# Minibinder replacements against a halobacterial DUF6884 protein

The target was a DUF6884 domain-containing protein from Halobacteria.

Target sequence: MSSLLVQACSKSKNEPGEAIPALELYSGYFFNIIKKSMREELFDEEMDICILSAEHGLIESDTKIEWYDNRMNAERAVELAPRVQTQLRETVSETYDEVIINVGGTYRLALEGISDAVDAKVYYIEGEGIGHKGHILKRVVRGEREPLTEAPI

Starting binder sequence: SPKEIMRELRKMADKVAEEEDYSEESLEKLQTFIREHLTDEVIEALKERSSSPKAAENYESVLEKMLEAESMEDLLDAVFEFLDLYPGVQ

In silico complex, binder last:
């Protein structure tokens, strides 16, 4: 089973002084969970990651990008939505069985209607606060799927 | 009460993680709260709610990780591990 994780970027970023892979640039809590799972060799080998960036739109985790300071707002999210949906449809088409979305707040606006736009099953990581979402994310990136089908919290 | 302390710890950790405030001042503030409120009495009360000696042992080992953390990344990881031991909060 091939899965695609759509992860919103973080405000916190490393400052390497050069372009580096996007996954390495972002240093927020969810990225630390993902990277720790990879370091411990527990990350789901059937899962790929793409990142939703206010600056760059939808990018692959290994895309080299420079440090930037651009915060998502509702206007930018709506502006990006047609492009992000097209990118995601093309990325998902016949490649992934499921799409797992861990974005919140304003970033969600860029993904309105995505479950109708892609041919994969779409799941959202939901929780009461970032810690609960992180607990679910940790289990999911380690290959568990039960957290995605459990009753809402 | 232990339940209220665990709830406040979750709120503080959630806020730090959401705001991404990884300063040393934020680290010290959160560790100070842990040190002042997760007393021996509170830890023993939490252990009494656990279902096994192994689970009870985990409270003490993860508390040590929290107090020894030298970065907010390590602290948040330990805090959320600690909160996961308590079934009534998360």
């Amino acid at each position: 089973m091939s899965s695609l994780l759509v992860q919103a970027c973080s405000k916190s970023k490393n400052e390497p002084g050069e372009a580096i892979p996007a996954l390495e640039l972002y240093s927020g809590y969810f990225f630390n969970i993902i990277k720790k799972s990879m370091r411990e060799e527990l990350f789901d080998e059937e899962m790929d990651i793409c990142i939703l960036s206010a600056e760059h739109g939808l990018i692959e985790s290994d895309t080299k990008i420079e440090w930037y300071d651009n915060r998502m707002n509702a206007e930018r999210a709506v502006e990006l939505a047609p492009r992000v949906q097209t990118q995601l449809r093309e990325t998902v088409s016949e490649t992934y069985d499921e799409v797992i979305i861990n974005v919140g707040g304003t970033y969600r606006l860029a993904l309105e209607g995505i479950s109708d736009a892609v041919d994969a099953k779409v799941y959202y990581i939901e929780g009461e606060g970032i810690g609960h979402k992180g607990h679910i994310l940790k289990r999911v990136v380690r290959g568990e799927r039960e957290p995605l089908t459990e009753a809402p919290i | 009460s232990p339940k209220e302390i665990m709830r406040e710890l979750r709120k503080m950790a959630d806020k730090v993680a959401e705001e991404e405030d990884y300063s040393e001042e934020s680290l010290e503030k959160l560790q100070t709260f842990i040190r002042e409120h997760l007393t021996d009495e509170v830890i023993e009360a939490l252990k009494e709610r656990s279902s096994s000696p192994k689970a009870a042992e985990n409270y003490e080992s993860v508390l040590e990780k929290m107090l020894e953390a030298e970065s907010m990344e390590d602290l948040l990881d330990a805090v959320f591990e600690f909160l996961d031991l308590y079934p009534g909060v998360q």

All structures and effects of sequence changes were inferred from computational predictions, not measured.

## E20L and F80I

Computed binding went down sharply with E20L and F80I, compared with the starting design, the initial reference. The binder's loop residue Glu20 had hydrogen-bonded to the backbone of target Lys11 and Ser12, while Phe80 in binder helix 5 had rested against target Tyr29 and Gly131. Leucine's side chain cannot form such bonds and isoleucine lacks the broad ring, so either loss may have mattered. The mutant could not be placed reliably on the target.

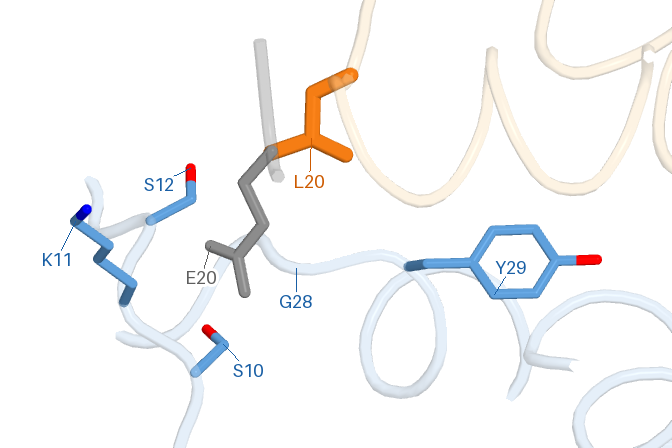
E20L near target Ser10, Lys11, Ser12 and Tyr29, with the old side chain gray, the new one orange and target residues blue. Only one of the repeated predictions is pictured each time, with dashes for its possible hydrogen bonds; only those that persist from model to model count as bonds in the text.

## D14N and E20S

The D14N and E20S mutant was predicted to bind more weakly. Asp14 in binder helix 1 had touched target Ile130 and hydrogen-bonded to the Gly131 backbone. Serine may have been too short to replace binder Glu20, but without a dependable model of the complex, the new contacts were unknown.

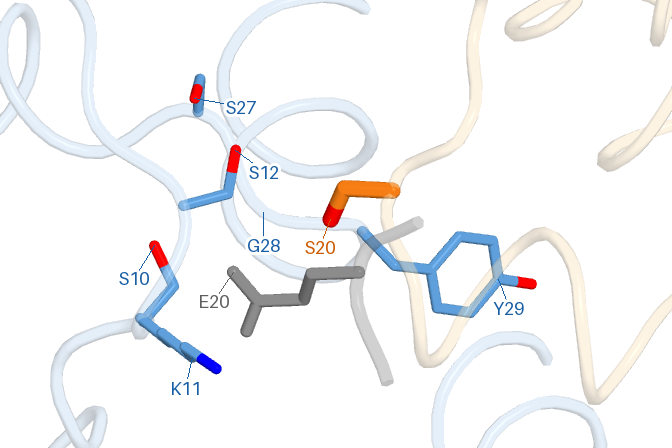
E20S beside target Ser10 to Ser12 and Ser27 to Tyr29.

## D14N and E73L

D14N with E73L improved predicted binding, and this mutant became the reference. Binder Asn14 hydrogen-bonded to the backbone of target Glu128, Gly131 and His132, plausibly because an amide can donate as well as accept. In binder helix 5, Glu73 had touched target Asn32, whereas Leu73 also laid its nonpolar side chain against Tyr29 and Lys36. The binder shifted, and its Glu20 traded its earlier backbone bonds for bonds to target Ser12 and the Tyr29 backbone.

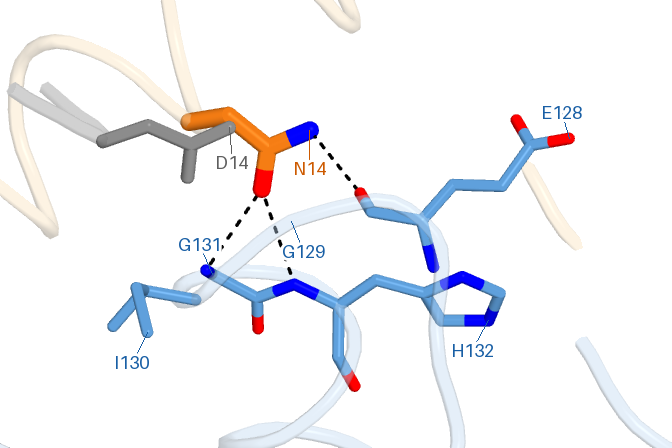
D14N beside target Glu128 to His132.

## Y22F

The predicted effect of Y22F was positive, and it was carried forward. The binder's loop residue Tyr22 had only grazed target Tyr29 and Asn32, whereas Phe22 packed against Tyr29. Removing the hydroxyl probably let the ring settle closer to its aromatic neighbor. Binder Glu18 also gained contact with target Ile130.

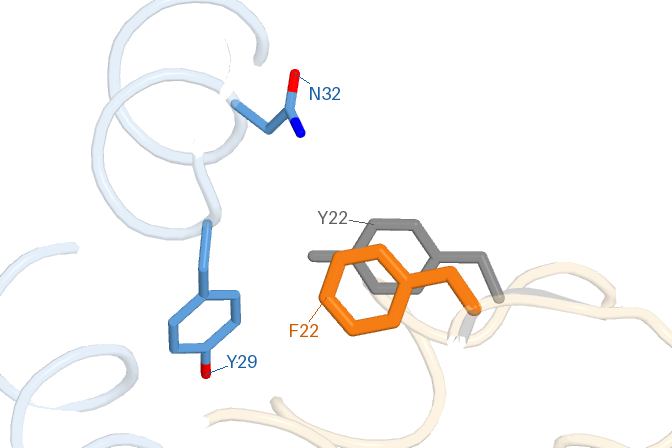
Y22F with target Tyr29 and Asn32.

## L73K and D74R

The mutant carrying L73K and D74R scored far below the reference. Binder Leu73 had packed against target Tyr29, Asn32 and Lys36, and binder Asp74 had formed a salt bridge with that lysine. Two positive side chains here would probably repel Lys36, although the modelled arrangement was too uncertain to show this.

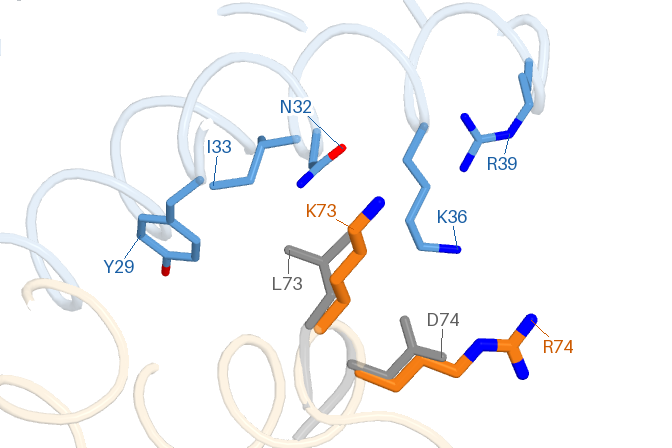
L73K and D74R, laid onto the earlier design's pose, near target Tyr29, Asn32, Ile33, Lys36 and Arg39.

## V89F

Predicted binding was essentially unchanged by V89F, which was not kept. Val89, in a binder loop, had made no lasting target contact. Phe89 reached target His132, but binder Glu18 lost contact with target Ile130, so the changes may have offset each other.

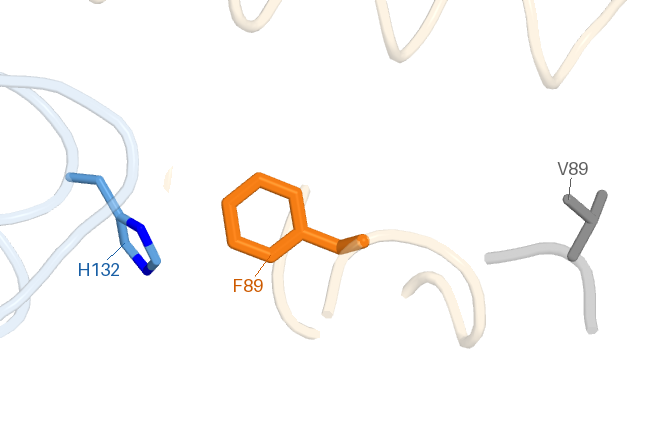
V89F near target His132, with the old binder laid onto the new pose.

## R10A and E81R

Together, R10A and E81R greatly reduced predicted binding. Alanine removed the salt bridge from Arg10 in binder helix 1 to target Glu128. Binder Glu81 had only brushed target His135, and Arg81 brought a positive charge close to target Lys138. Binder Asp77 also lost its hydrogen bond to His135. Both lost attraction and added repulsion could have contributed.

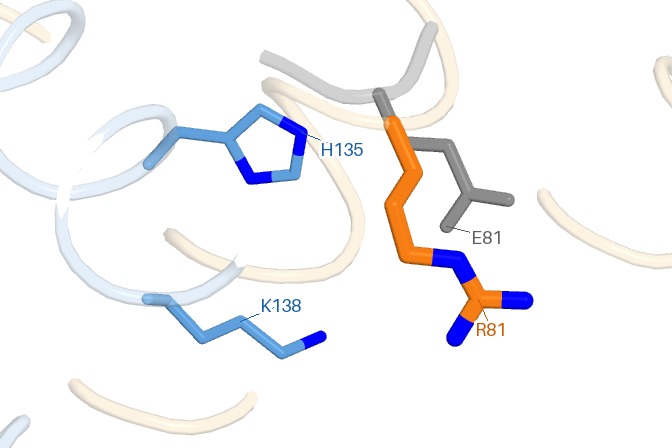
E81R beside target His135 and Lys138.

## E20T and F22I

E20T with F22I had a strongly negative predicted effect. Binder Glu20 had hydrogen-bonded to target Ser12 and the Tyr29 backbone, but Thr20 merely packed against Ser12. Binder Ile22 lost the contact that phenylalanine had made with Tyr29, and binder Ala17 came away from target Ile130. The shorter, branched side chains apparently lacked the reach this loop needed.

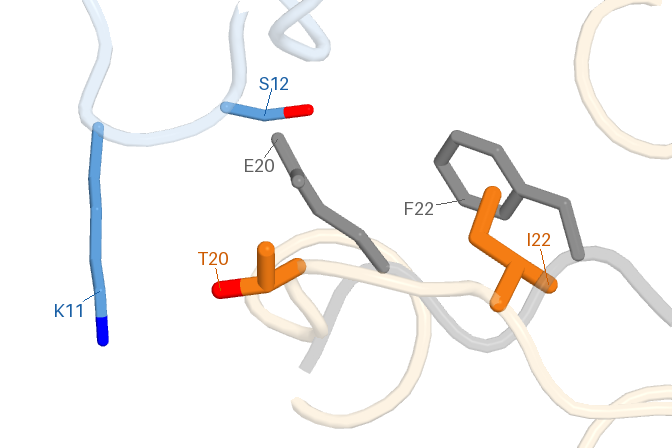
E20T and F22I near target Lys11 and Ser12, with the old binder laid onto the new pose.

## E20S

On its own, E20S sent computed binding down steeply. Binder Ser20 kept a hydrogen bond to the target's Tyr29 backbone, but lost the bond to Ser12 and the packing against Gly28 and Tyr29. This suggested that a polar group was not enough, and that glutamate's length let it engage both parts of the target.

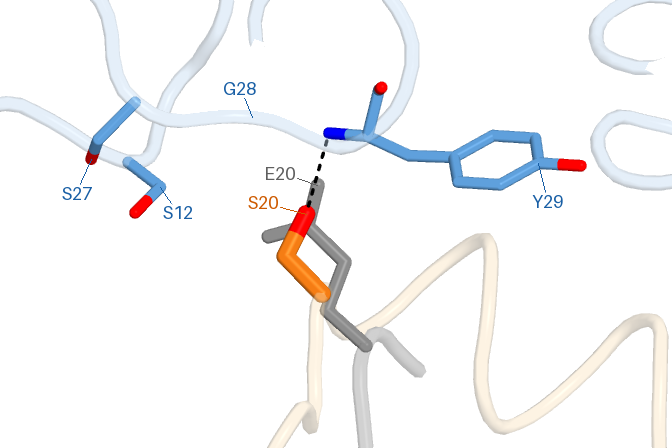
E20S with target Ser12, Ser27, Gly28 and Tyr29.

## E18F and F22Y

With E18F and F22Y, the binder was predicted to bind much more weakly. Its Phe18 only skimmed target Ile130, where Glu18 had packed. Its restored Tyr22 hydrogen-bonded to target Asn32 instead of lying against Tyr29. Binder Asn14, Ala17 and Glu20 also lost contacts. The result agreed with the earlier preference for Phe22, although E18F may have shared the blame.

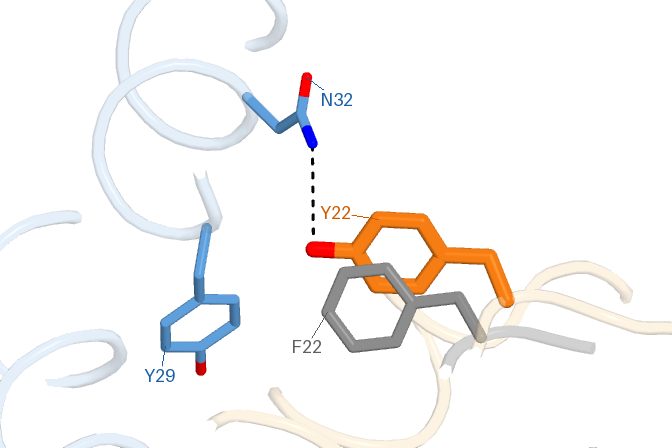
F22Y beside target Tyr29 and Asn32.

## F80L and D84N

Predicted binding was heavily reduced by F80L and D84N, and no trustworthy placement emerged. Binder Phe80 had covered target Gly131, His132 and His135, while binder Asp84 had lightly touched His132, His135 and Arg139. A flat ring suits the exposed backbone at a glycine, so its loss was a plausible cause, but neither replacement was tested alone.

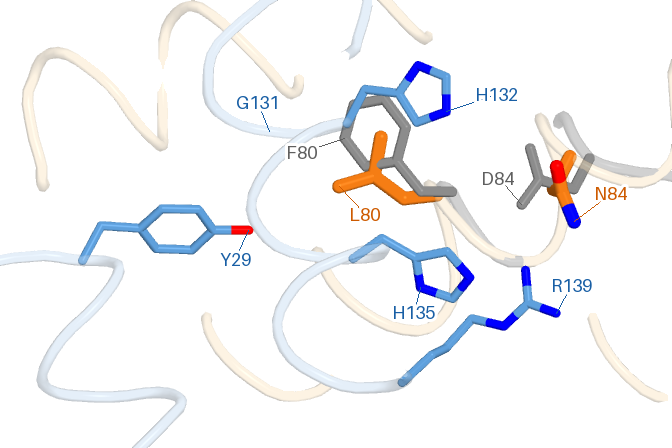
F80L and D84N near target Tyr29, Gly131, His132, His135 and Arg139.

## E64K and P87K

The E64K and P87K mutant scored above the reference and replaced it. Pro87 in binder helix 5 had had no stable partner on the target, whereas Lys87 formed a salt bridge with target Glu128. Position 64, in binder helix 4, made no sustained contact before or after, and binder Glu18 lost contact with target Ile130. The new bridge was the likelier explanation, though it was not isolated.

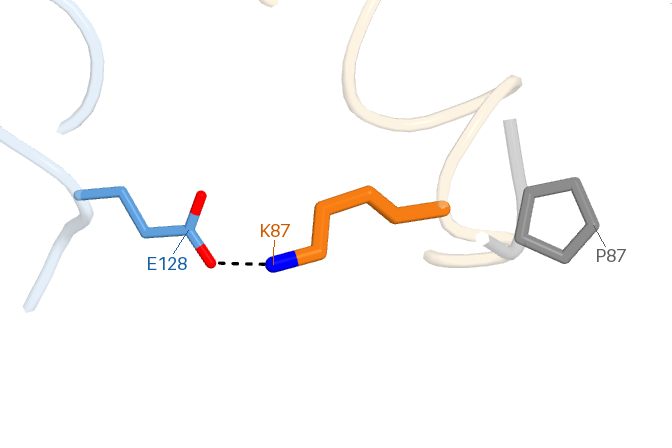
P87K beside target Glu128.

## K54R and E81A

Computed binding stayed about level with K54R and E81A, and neither was retained. Position 54 in binder helix 4 did not engage the target as lysine or arginine. Binder Glu81 had packed against target His135, which Ala81 scarcely reached, suggesting that this contact contributed little.

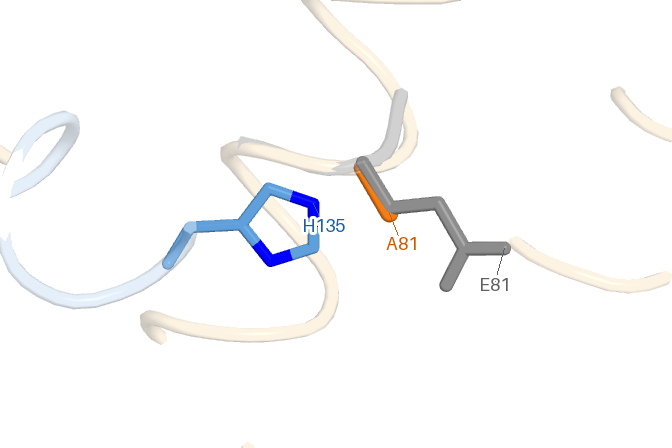
E81A beside target His135.

## N14D and D74M

Combining N14D and D74M had a large negative predicted effect. Binder Asp14 kept hydrogen bonds to the backbone of target Gly131 and His132 but lost those to Glu128 and Ile130, consistent with the loss of asparagine's donor group. Binder Met74 gave up the salt bridge to target Lys36 and found no other partner. Binder Asp77 and Asp84 also lost hydrogen bonds to target His135 and His132, respectively.

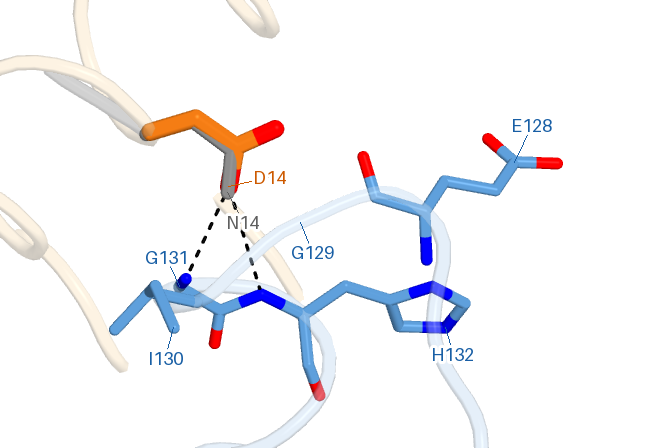
N14D with target Glu128 to His132.

## E20K and D84V

The E20K and D84V mutant scored far below the reference. Binder Lys20 still hydrogen-bonded to target Ser12, but bonded to Ser27 in place of glutamate's contacts with Gly28 and Tyr29. Binder Val84 could not keep aspartate's hydrogen bond to target His132. Binder Arg10 and Asn14 also lost their bonds to target Glu128, so the disturbance appeared to spread across the interface.

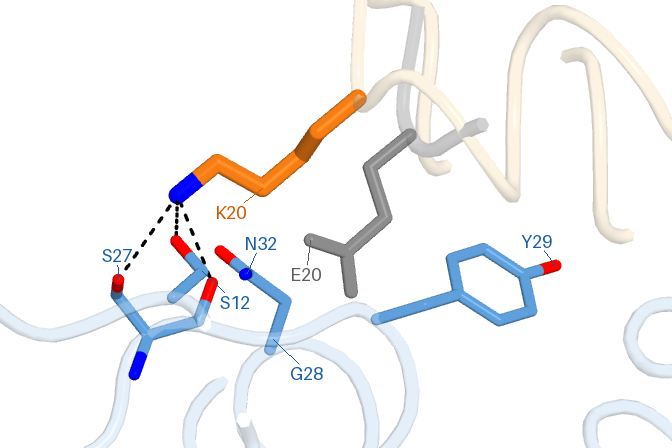
E20K near target Ser12, Ser27, Gly28, Tyr29 and Asn32.

## D14N, Y22F, E64K, E73L and P87K combined

The best design carried these five replacements. It was predicted to bind far more tightly than the starting design, with a confidently modelled interface.

Final binder sequence: SPKEIMRELRKMANKVAEEEDFSEESLEKLQTFIREHLTDEVIEALKERSSSPKAAENYESVLKKMLEAESMLDLLDAVFEFLDLYKGVQ

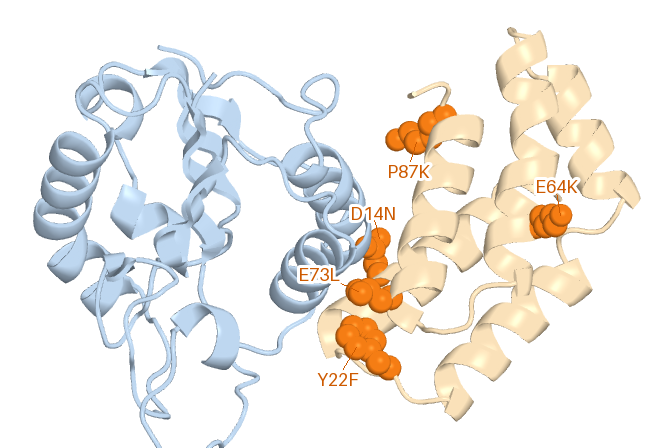
The final complex, with the target pale blue, the binder pale orange and side chains that differ from the start as orange spheres.

Around target Glu128 to His135, the predictions favored a binder with an amide at position 14 to bond to the backbone, an aromatic ring at 80, and positive side chains at 10 and 87 to pair with Glu128. Around target Tyr29, they favored a long glutamate at binder position 20, phenylalanine at 22, and nonpolar packing from Ala17, Leu73 and Leu76. Binder Asp74, Asp77 and Asp84 supplied acidic partners for target Lys36, Lys138 and His132, respectively. Of these preferences, only Glu20 and Phe22 were isolated by single replacements.

The predictions disfavored shortening binder Glu20 or adding a hydroxyl to Phe22. On the weaker evidence of paired replacements, they also argued against lysine at binder position 20, aliphatic side chains at 22 or 80, removal of the salt bridges at 10 or 74, and positive charges facing target Lys36 or Lys138.